The surface that the binder covered was a mostly helical face of an ABC transporter from Gracilibacillus, possibly of just one of its domains, where aromatic and aliphatic side chains lay among many glutamates. The binder was a nanobody of 121 residues, numbered here sequentially along the chain rather than by an antibody convention. All structures and binding outcomes described here were computed, and none was measured.

Target sequence: MENAILNIFEDWEKKLENDEWYFQNAYENLVEGLTSEEAFLQIPAIIHILLKTVDCFLLSEGVEILIGIYHIADTTQVHPFFEEKRVDIEHHLSKHGDQHAQEVYGALKRRTYA

Starting nanobody sequence: QVQLQESGGGLVQAGGSLRLSCAASGRSIKYFPMGWYRQAPGKERELVATITSGGSTKYADSVRGRFTIARDNAKNTVYLQMNSLNPEDTAVYYCNARDPSIHRREEYEYWGQGTQVTVSS

At the start, the nanobody's CDR1 lay over target Trp12, Glu13, Leu16, Glu20, Phe57 and His100. Its CDR3 formed a salt bridge to target Glu20 and reached in among Phe23, Tyr27, Glu61, Glu64 and Ile65. Each round mutated the running best, initially this design, and was compared with it.

Round 1 tried p.Arg27Ser in CDR1, which was predicted to bind far worse and was dropped. The arginine had rested against target His100. Serine still touched that histidine and added a hydrogen bond to target Asp98, and new hydrogen bonds appeared elsewhere, so the contacts did not explain the loss. Removing a long, positive side chain beside an acidic surface may have been the cost.

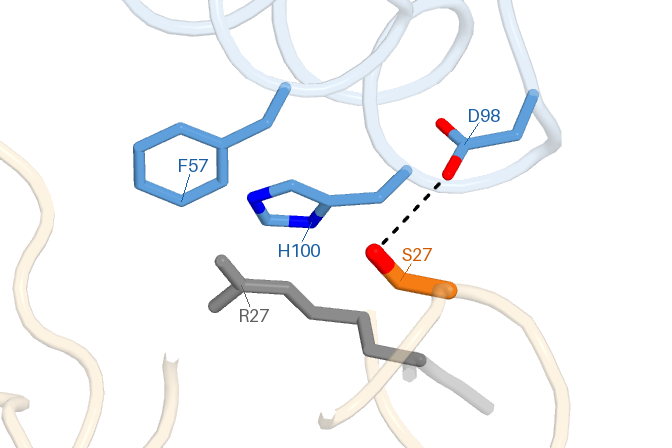
The p.Arg27Ser mutation near target Asp98 and His100, with the old side chain in gray, the new one in orange and target residues in blue. These views use one predicted model apiece and draw its polar contacts as dashes; the description keeps to bonds found in a majority of the models.

Round 2 combined p.Tyr31Ile in CDR1 with p.Gly54Leu in CDR2, and the model rated the pair far less likely to bind. Tyrosine had covered target Trp12, Glu13, Leu16 and Phe57 and hydrogen bonded to Glu13, whereas isoleucine reached only Trp12 and Phe57. Leucine settled against target Glu17, which binder Thr52 and Ser56 also engaged, but binder Pro33 left Glu20. Uncovering Glu13 and Leu16 plausibly outweighed the gains, and neither mutation was kept.

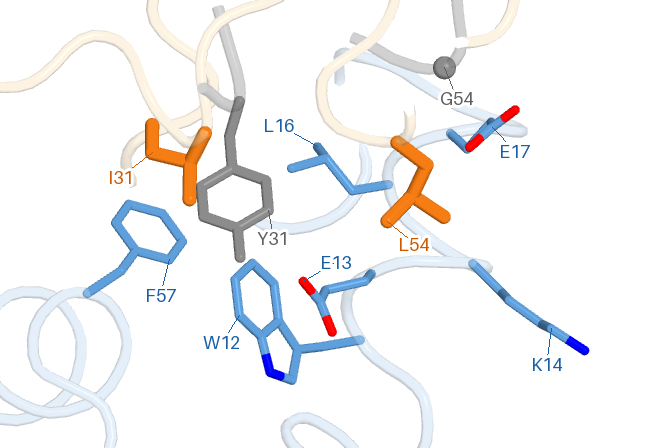
The p.Tyr31Ile and p.Gly54Leu mutations with target Trp12, Glu13, Leu16, Glu17 and Phe57.

In round 3, p.His103Leu in CDR3 left predicted binding about the same. Histidine had only grazed target Gln24 and Glu64, while leucine leaned on Glu64. A nonpolar contact with an acidic residue seemed to offer little here, and the histidine stayed.

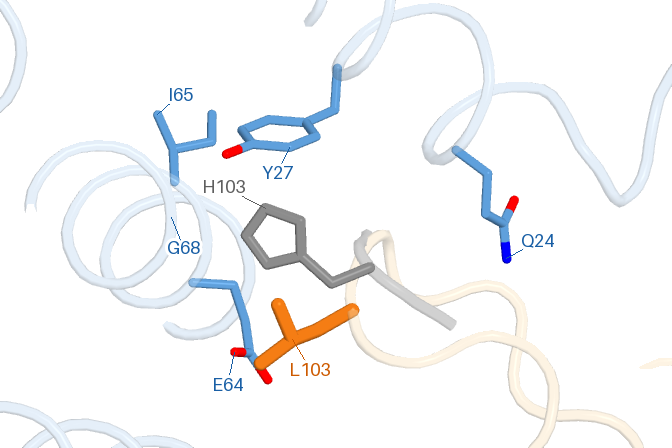
The p.His103Leu mutation beside target Gln24 and Glu64.

Round 4 introduced p.Pro33Glu in CDR1, giving a design predicted to bind far worse. Proline had sat against target Glu20, and the glutamate brought a second negative charge close to it. Binder Tyr31 also lost touch with target Leu16. Repulsion was the likely cause, perhaps along with the loss of proline's rigidity, and the mutation was discarded.

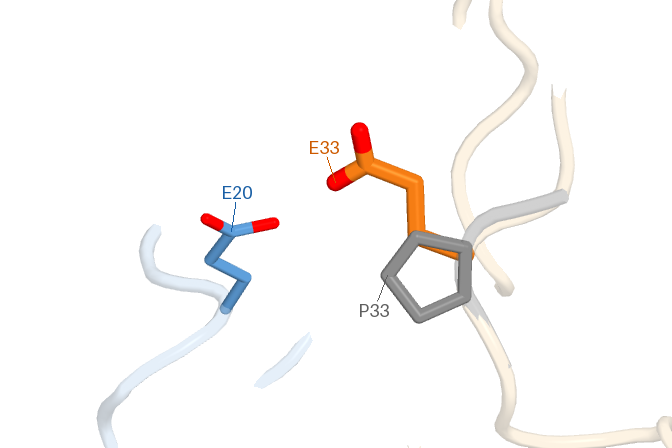
The p.Pro33Glu mutation next to target Glu20.

With p.Arg27Tyr in round 5, the nanobody was less likely to bind, by the model, and Arg27 was retained. Tyrosine lay against target His100 just as arginine had. Since serine had also held that contact and fared poorly, touching His100 appeared insufficient. Both replacements lacked arginine's charge, although tyrosine's bulk may have softened the loss.

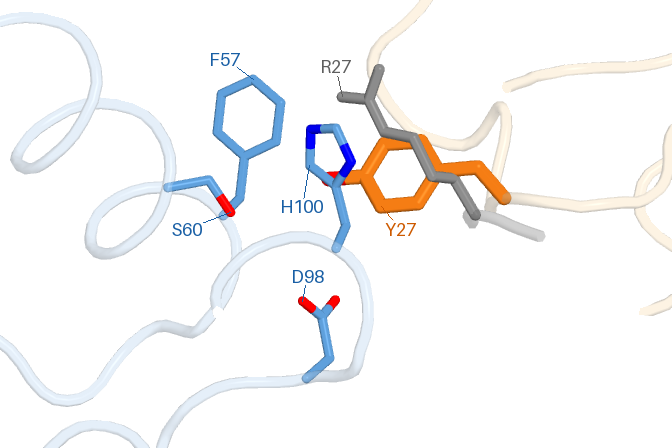
The p.Arg27Tyr mutation among target Phe57, Asp98 and His100.

Round 6 tested p.Tyr31Phe, which made no real difference to predicted binding and was not adopted. Phenylalanine kept the ring against target Trp12, Glu13, Leu16 and Phe57 but had no hydroxyl to bond with Glu13. This suggested that the tyrosine's value lay in covering the patch, with little owed to its hydrogen bond.

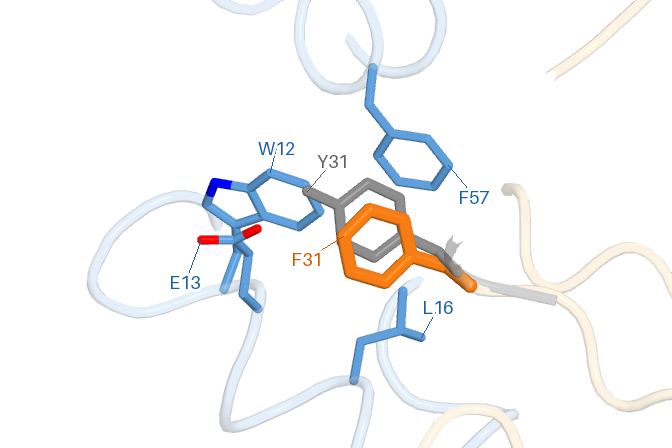
The p.Tyr31Phe mutation with target Trp12, Glu13, Leu16 and Phe57.

Round 7 paired p.Arg27Phe with p.Tyr31Arg, and the result was predicted to bind far worse. The model could not place this nanobody reliably, so there were no new contacts to read. The pair removed the arginine beside target His100 and put a charge where a ring had covered a largely hydrophobic patch. Either could have done harm, and both were dropped.

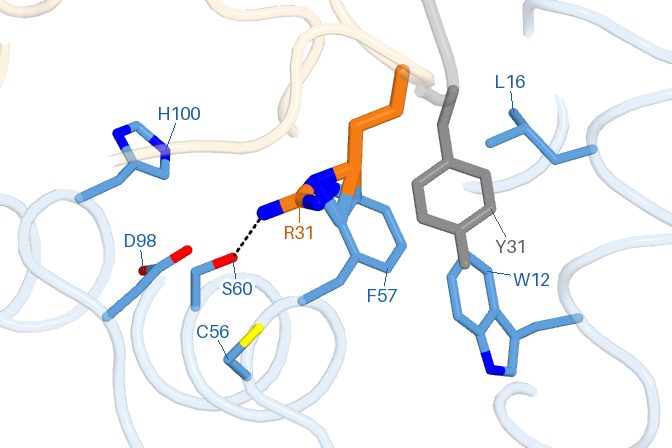
The p.Tyr31Arg mutation near target Trp12, Leu16 and Phe57.

In round 8, p.Ile102Leu in CDR3 was about as likely to bind as the running best, by the model. Leucine preserved the contacts with target Phe23, Tyr27, Glu64 and Ile65 and the backbone hydrogen bond to Glu61, giving up only the packing against Glu61. The site apparently accepted either branching pattern, and isoleucine remained.

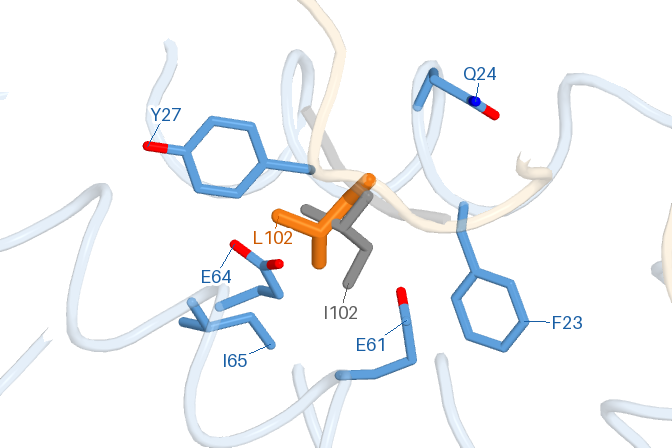
The p.Ile102Leu mutation among target Phe23, Tyr27, Glu61, Glu64 and Ile65.

Round 9 joined p.Tyr31Ile to p.Ser53Phe in CDR2, and this design was predicted to bind better, becoming the running best. As in round 2, isoleucine touched only target Trp12 and Phe57. This time, however, phenylalanine spread over Glu13, Leu16 and Glu17, where serine had made only glancing contact. Binder Thr52, Ser56 and the backbone of Gly54 all gained hydrogen bonds to Glu17. The new ring seemed to take over the surface that the tyrosine had vacated, though this round could not divide the credit.

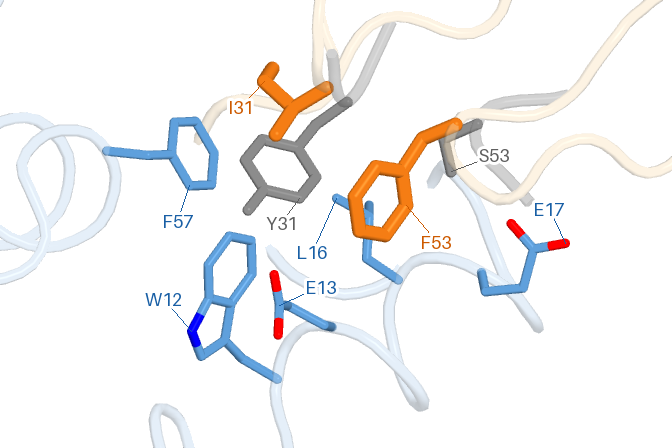
The p.Tyr31Ile and p.Ser53Phe mutations with target Trp12, Glu13, Leu16, Glu17 and Phe57.

Round 10 brought p.Ile31Trp together with p.Ile102Leu, and predicted binding was essentially unchanged. Despite its size, tryptophan met the same target residues as isoleucine, Trp12 and Phe57. Leucine held Tyr27, Glu64 and Ile65, and picked up Gln24 while losing its packing against Phe23 and Glu61. With binder Phe53 in place, extra bulk at position 31 may have had little left to cover. Neither mutation was carried forward.

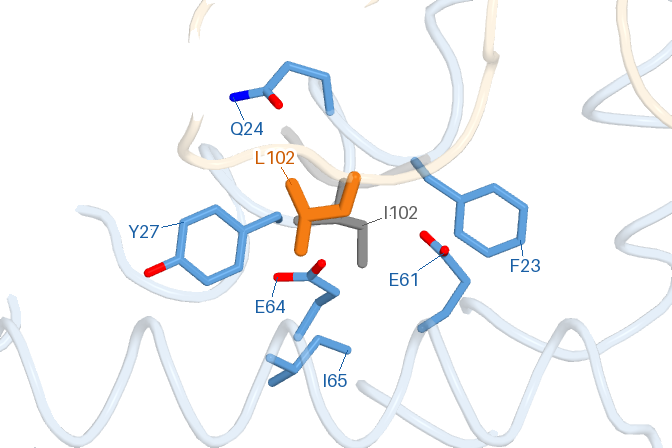
The p.Ile102Leu mutation with target Phe23, Gln24, Tyr27, Glu64 and Ile65.

The mutation in round 11 was p.Pro33Asp, which the model judged far less likely to bind. Proline's contact with target Glu20 gave way to a complex too uncertain to interpret. Both acidic residues had now fared badly here, consistent with repulsion from Glu20 or a need for proline's shape, and proline stayed.

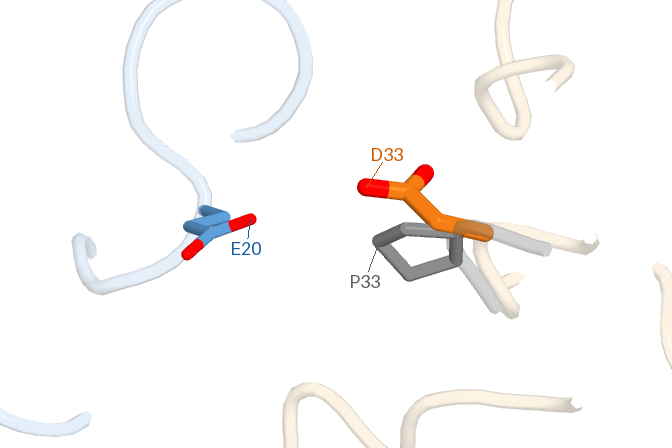
The p.Pro33Asp mutation beside target Glu20.

Round 12 tried p.Tyr108Ser in CDR3, predicted to bind about equally well and not retained. Tyrosine had leaned on target Trp21, which serine scarcely reached. Binder Ile102 lost contact with Phe23 and Tyr27 and its backbone bond to Glu61. Meanwhile, binder Arg98 gained contact with Trp21 and a hydrogen bond to the Glu20 backbone, and binder Arg27 bonded to His100. These gains may have offset the losses.

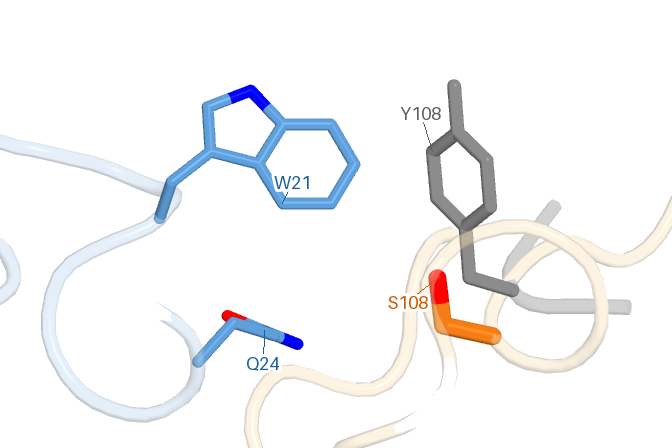
The p.Tyr108Ser mutation near target Trp21 and Gln24.

Round 13 combined p.Ser56Arg in CDR2 with p.Arg98Tyr in CDR3, and the pair was predicted to bind far worse. No dependable arrangement of the complex emerged. Serine had hydrogen bonded to target Glu17, and the original arginine had formed the salt bridge with Glu20. Losing that bridge was a plausible cause, but crowding by the new arginine could not be excluded. The running best stood.

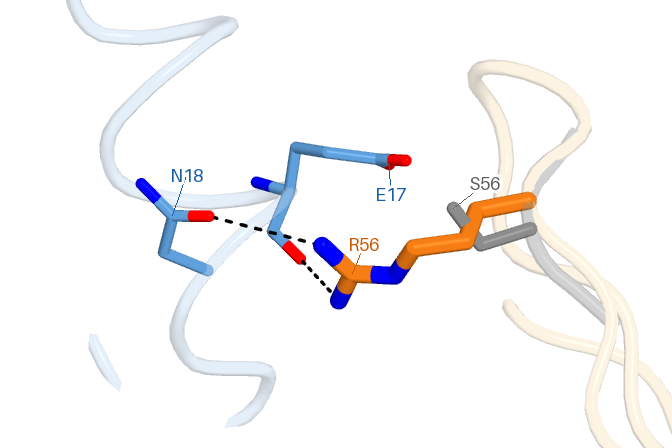
The p.Ser56Arg mutation near target Glu17 and Asn18.

In round 14, p.Phe53Asn made the nanobody less likely to bind, by the model, and was rejected. Asparagine still touched target Leu16 and Glu17 but no longer reached Glu13. Because this mutation came alone, it supported the reading of round 9: a broad, nonpolar ring seemed to suit this stretch of helix better than a small, polar side chain.

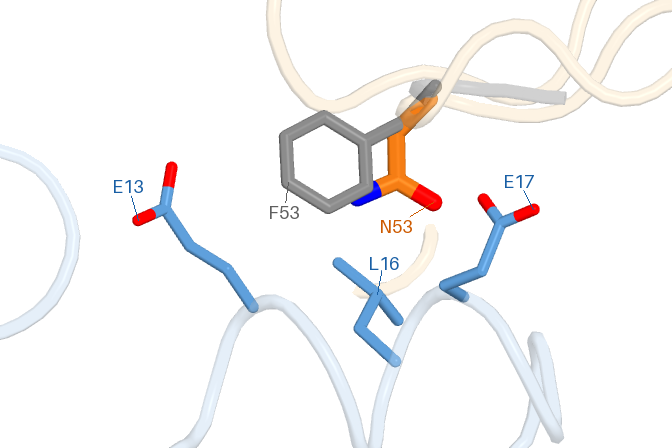
The p.Phe53Asn mutation with target Glu13, Leu16 and Glu17.

Round 15 tested p.Gly54Leu with p.Arg105Thr in CDR3, and predicted binding stayed about level, so the pair was set aside. Leucine kept glycine's backbone hydrogen bond to target Glu17 and added side-chain contact with it. Neither arginine nor threonine at position 105 held a steady contact with the target. Both mutations could have been neutral, or their effects could have cancelled.

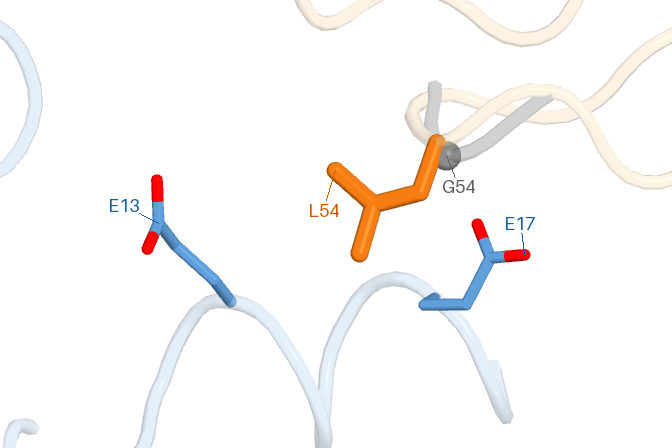
The p.Gly54Leu mutation beside target Glu13 and Glu17.

Round 16 introduced p.Ile31Val and, in CDR3, p.Arg104Val, leaving the design neither more nor less likely to bind, by the model. Val31 still met target Trp12 and Phe57. Val104 lost arginine's hydrogen bond to target Tyr27 but stayed against the ring and also reached Ile67 and Gly68. Nonpolar contact may have compensated for the polar one, and neither mutation was kept.

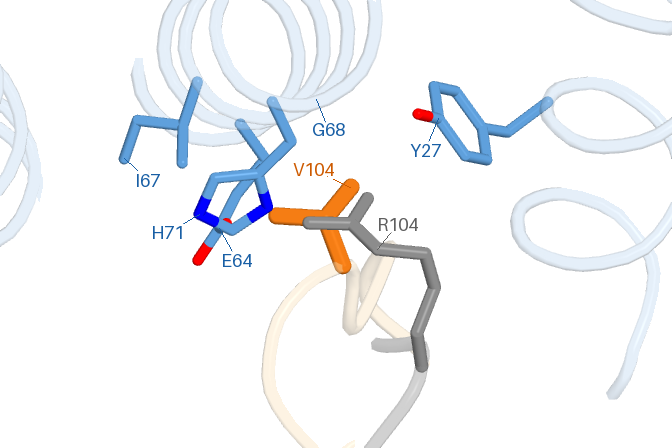
The p.Arg104Val mutation among target Tyr27, Ile67 and Gly68.

Round 17 made p.Gly54Leu on its own, which was predicted to bind better and became the running best. The backbone bond to target Glu17 persisted, the leucine lay against that glutamate, and binder Arg27 gained a hydrogen bond to target His100. Leucine probably helped by adding contact where glycine had no side chain. In hindsight, p.Arg105Thr appeared to have cancelled this benefit in round 15, perhaps by removing positive charge. The poor result of round 2 showed that the leucine was not sufficient in a design with Ile31 and no Phe53.

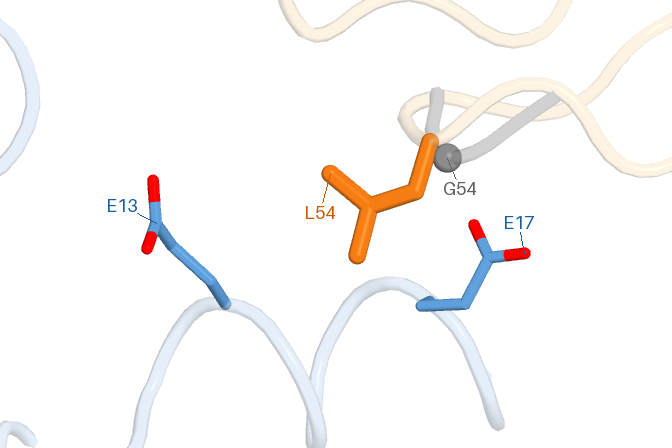
The p.Gly54Leu mutation with target Glu13 and Glu17.

Round 18 put p.Ser101Gly and p.Glu106Gly into CDR3, and the model found the design more likely to bind, making it the running best. Gly101 gave up serine's hydrogen bond to target Glu61 and only brushed its surroundings, while position 106 had no steady contact before or after. The neighbors shifted, however: binder His103 moved from target Glu64 to Trp21 and Gln24, binder Arg104 gained packing against Tyr27, and binder Ile102 lost its packing against Glu61. The glycines may have let the loop settle differently, and removing a glutamate may have eased repulsion, but neither mutation was tested alone.

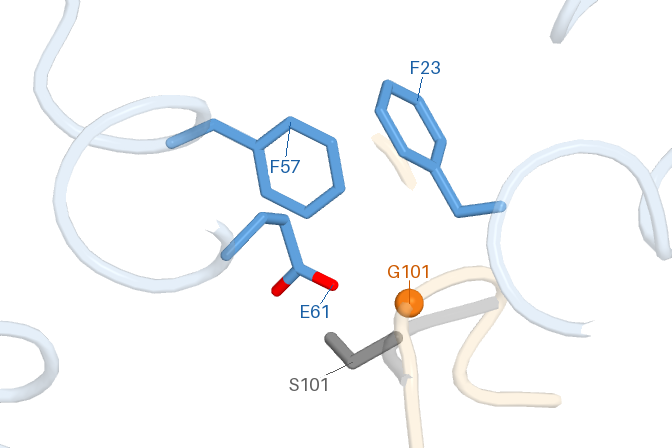
The p.Ser101Gly mutation near target Phe23, Phe57 and Glu61.

This design was the best overall. It carried p.Tyr31Ile, p.Ser53Phe, p.Gly54Leu, p.Ser101Gly and p.Glu106Gly, had a confidently modelled interface, and was predicted to bind far better than the starting nanobody.

Final nanobody sequence: QVQLQESGGGLVQAGGSLRLSCAASGRSIKIFPMGWYRQAPGKERELVATITFLGSTKYADSVRGRFTIARDNAKNTVYLQMNSLNPEDTAVYYCNARDPGIHRRGEYEYWGQGTQVTVSS

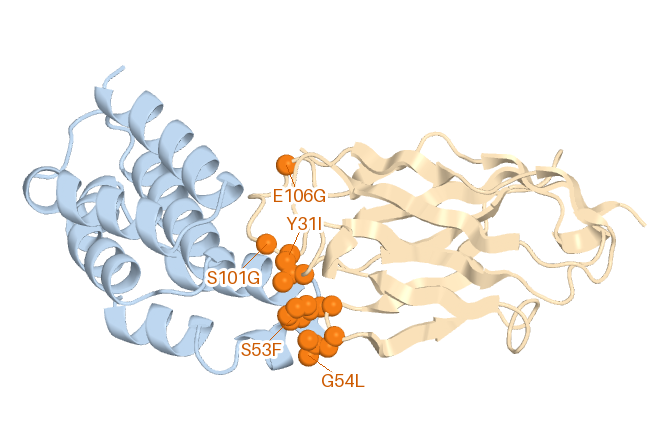
The whole final complex, with the target in pale blue, the binder in pale orange and the side chains that differ from the start as orange spheres.

Taken together, the predictions favored hydrophobic cover over target Trp12, Glu13, Leu16 and Phe57, shared in the final design by binder Phe53 and Ile31. With that ring present, position 31 appeared to tolerate nonpolar side chains of several sizes. They also favored binder Leu54 against target Glu17, with hydrogen bonds from Thr52 and the loop backbone. In CDR3, they supported isoleucine or leucine at position 102, among target Phe23, Tyr27 and Ile65, and the two glycines as a pair.

Around these nonpolar contacts, the predictions favored keeping positive charge. Binder Arg27 met target His100, and binder Arg98, Arg104 and Arg105 ended in salt bridges with target Glu20, Glu64 and Glu28, although Arg104 had seemed replaceable earlier. The changes to avoid, by the model, were an acidic residue in place of binder Pro33, replacement of Arg27, a small polar residue at position 53, and shrinking Tyr31 with nothing else to cover target Glu13 and Leu16.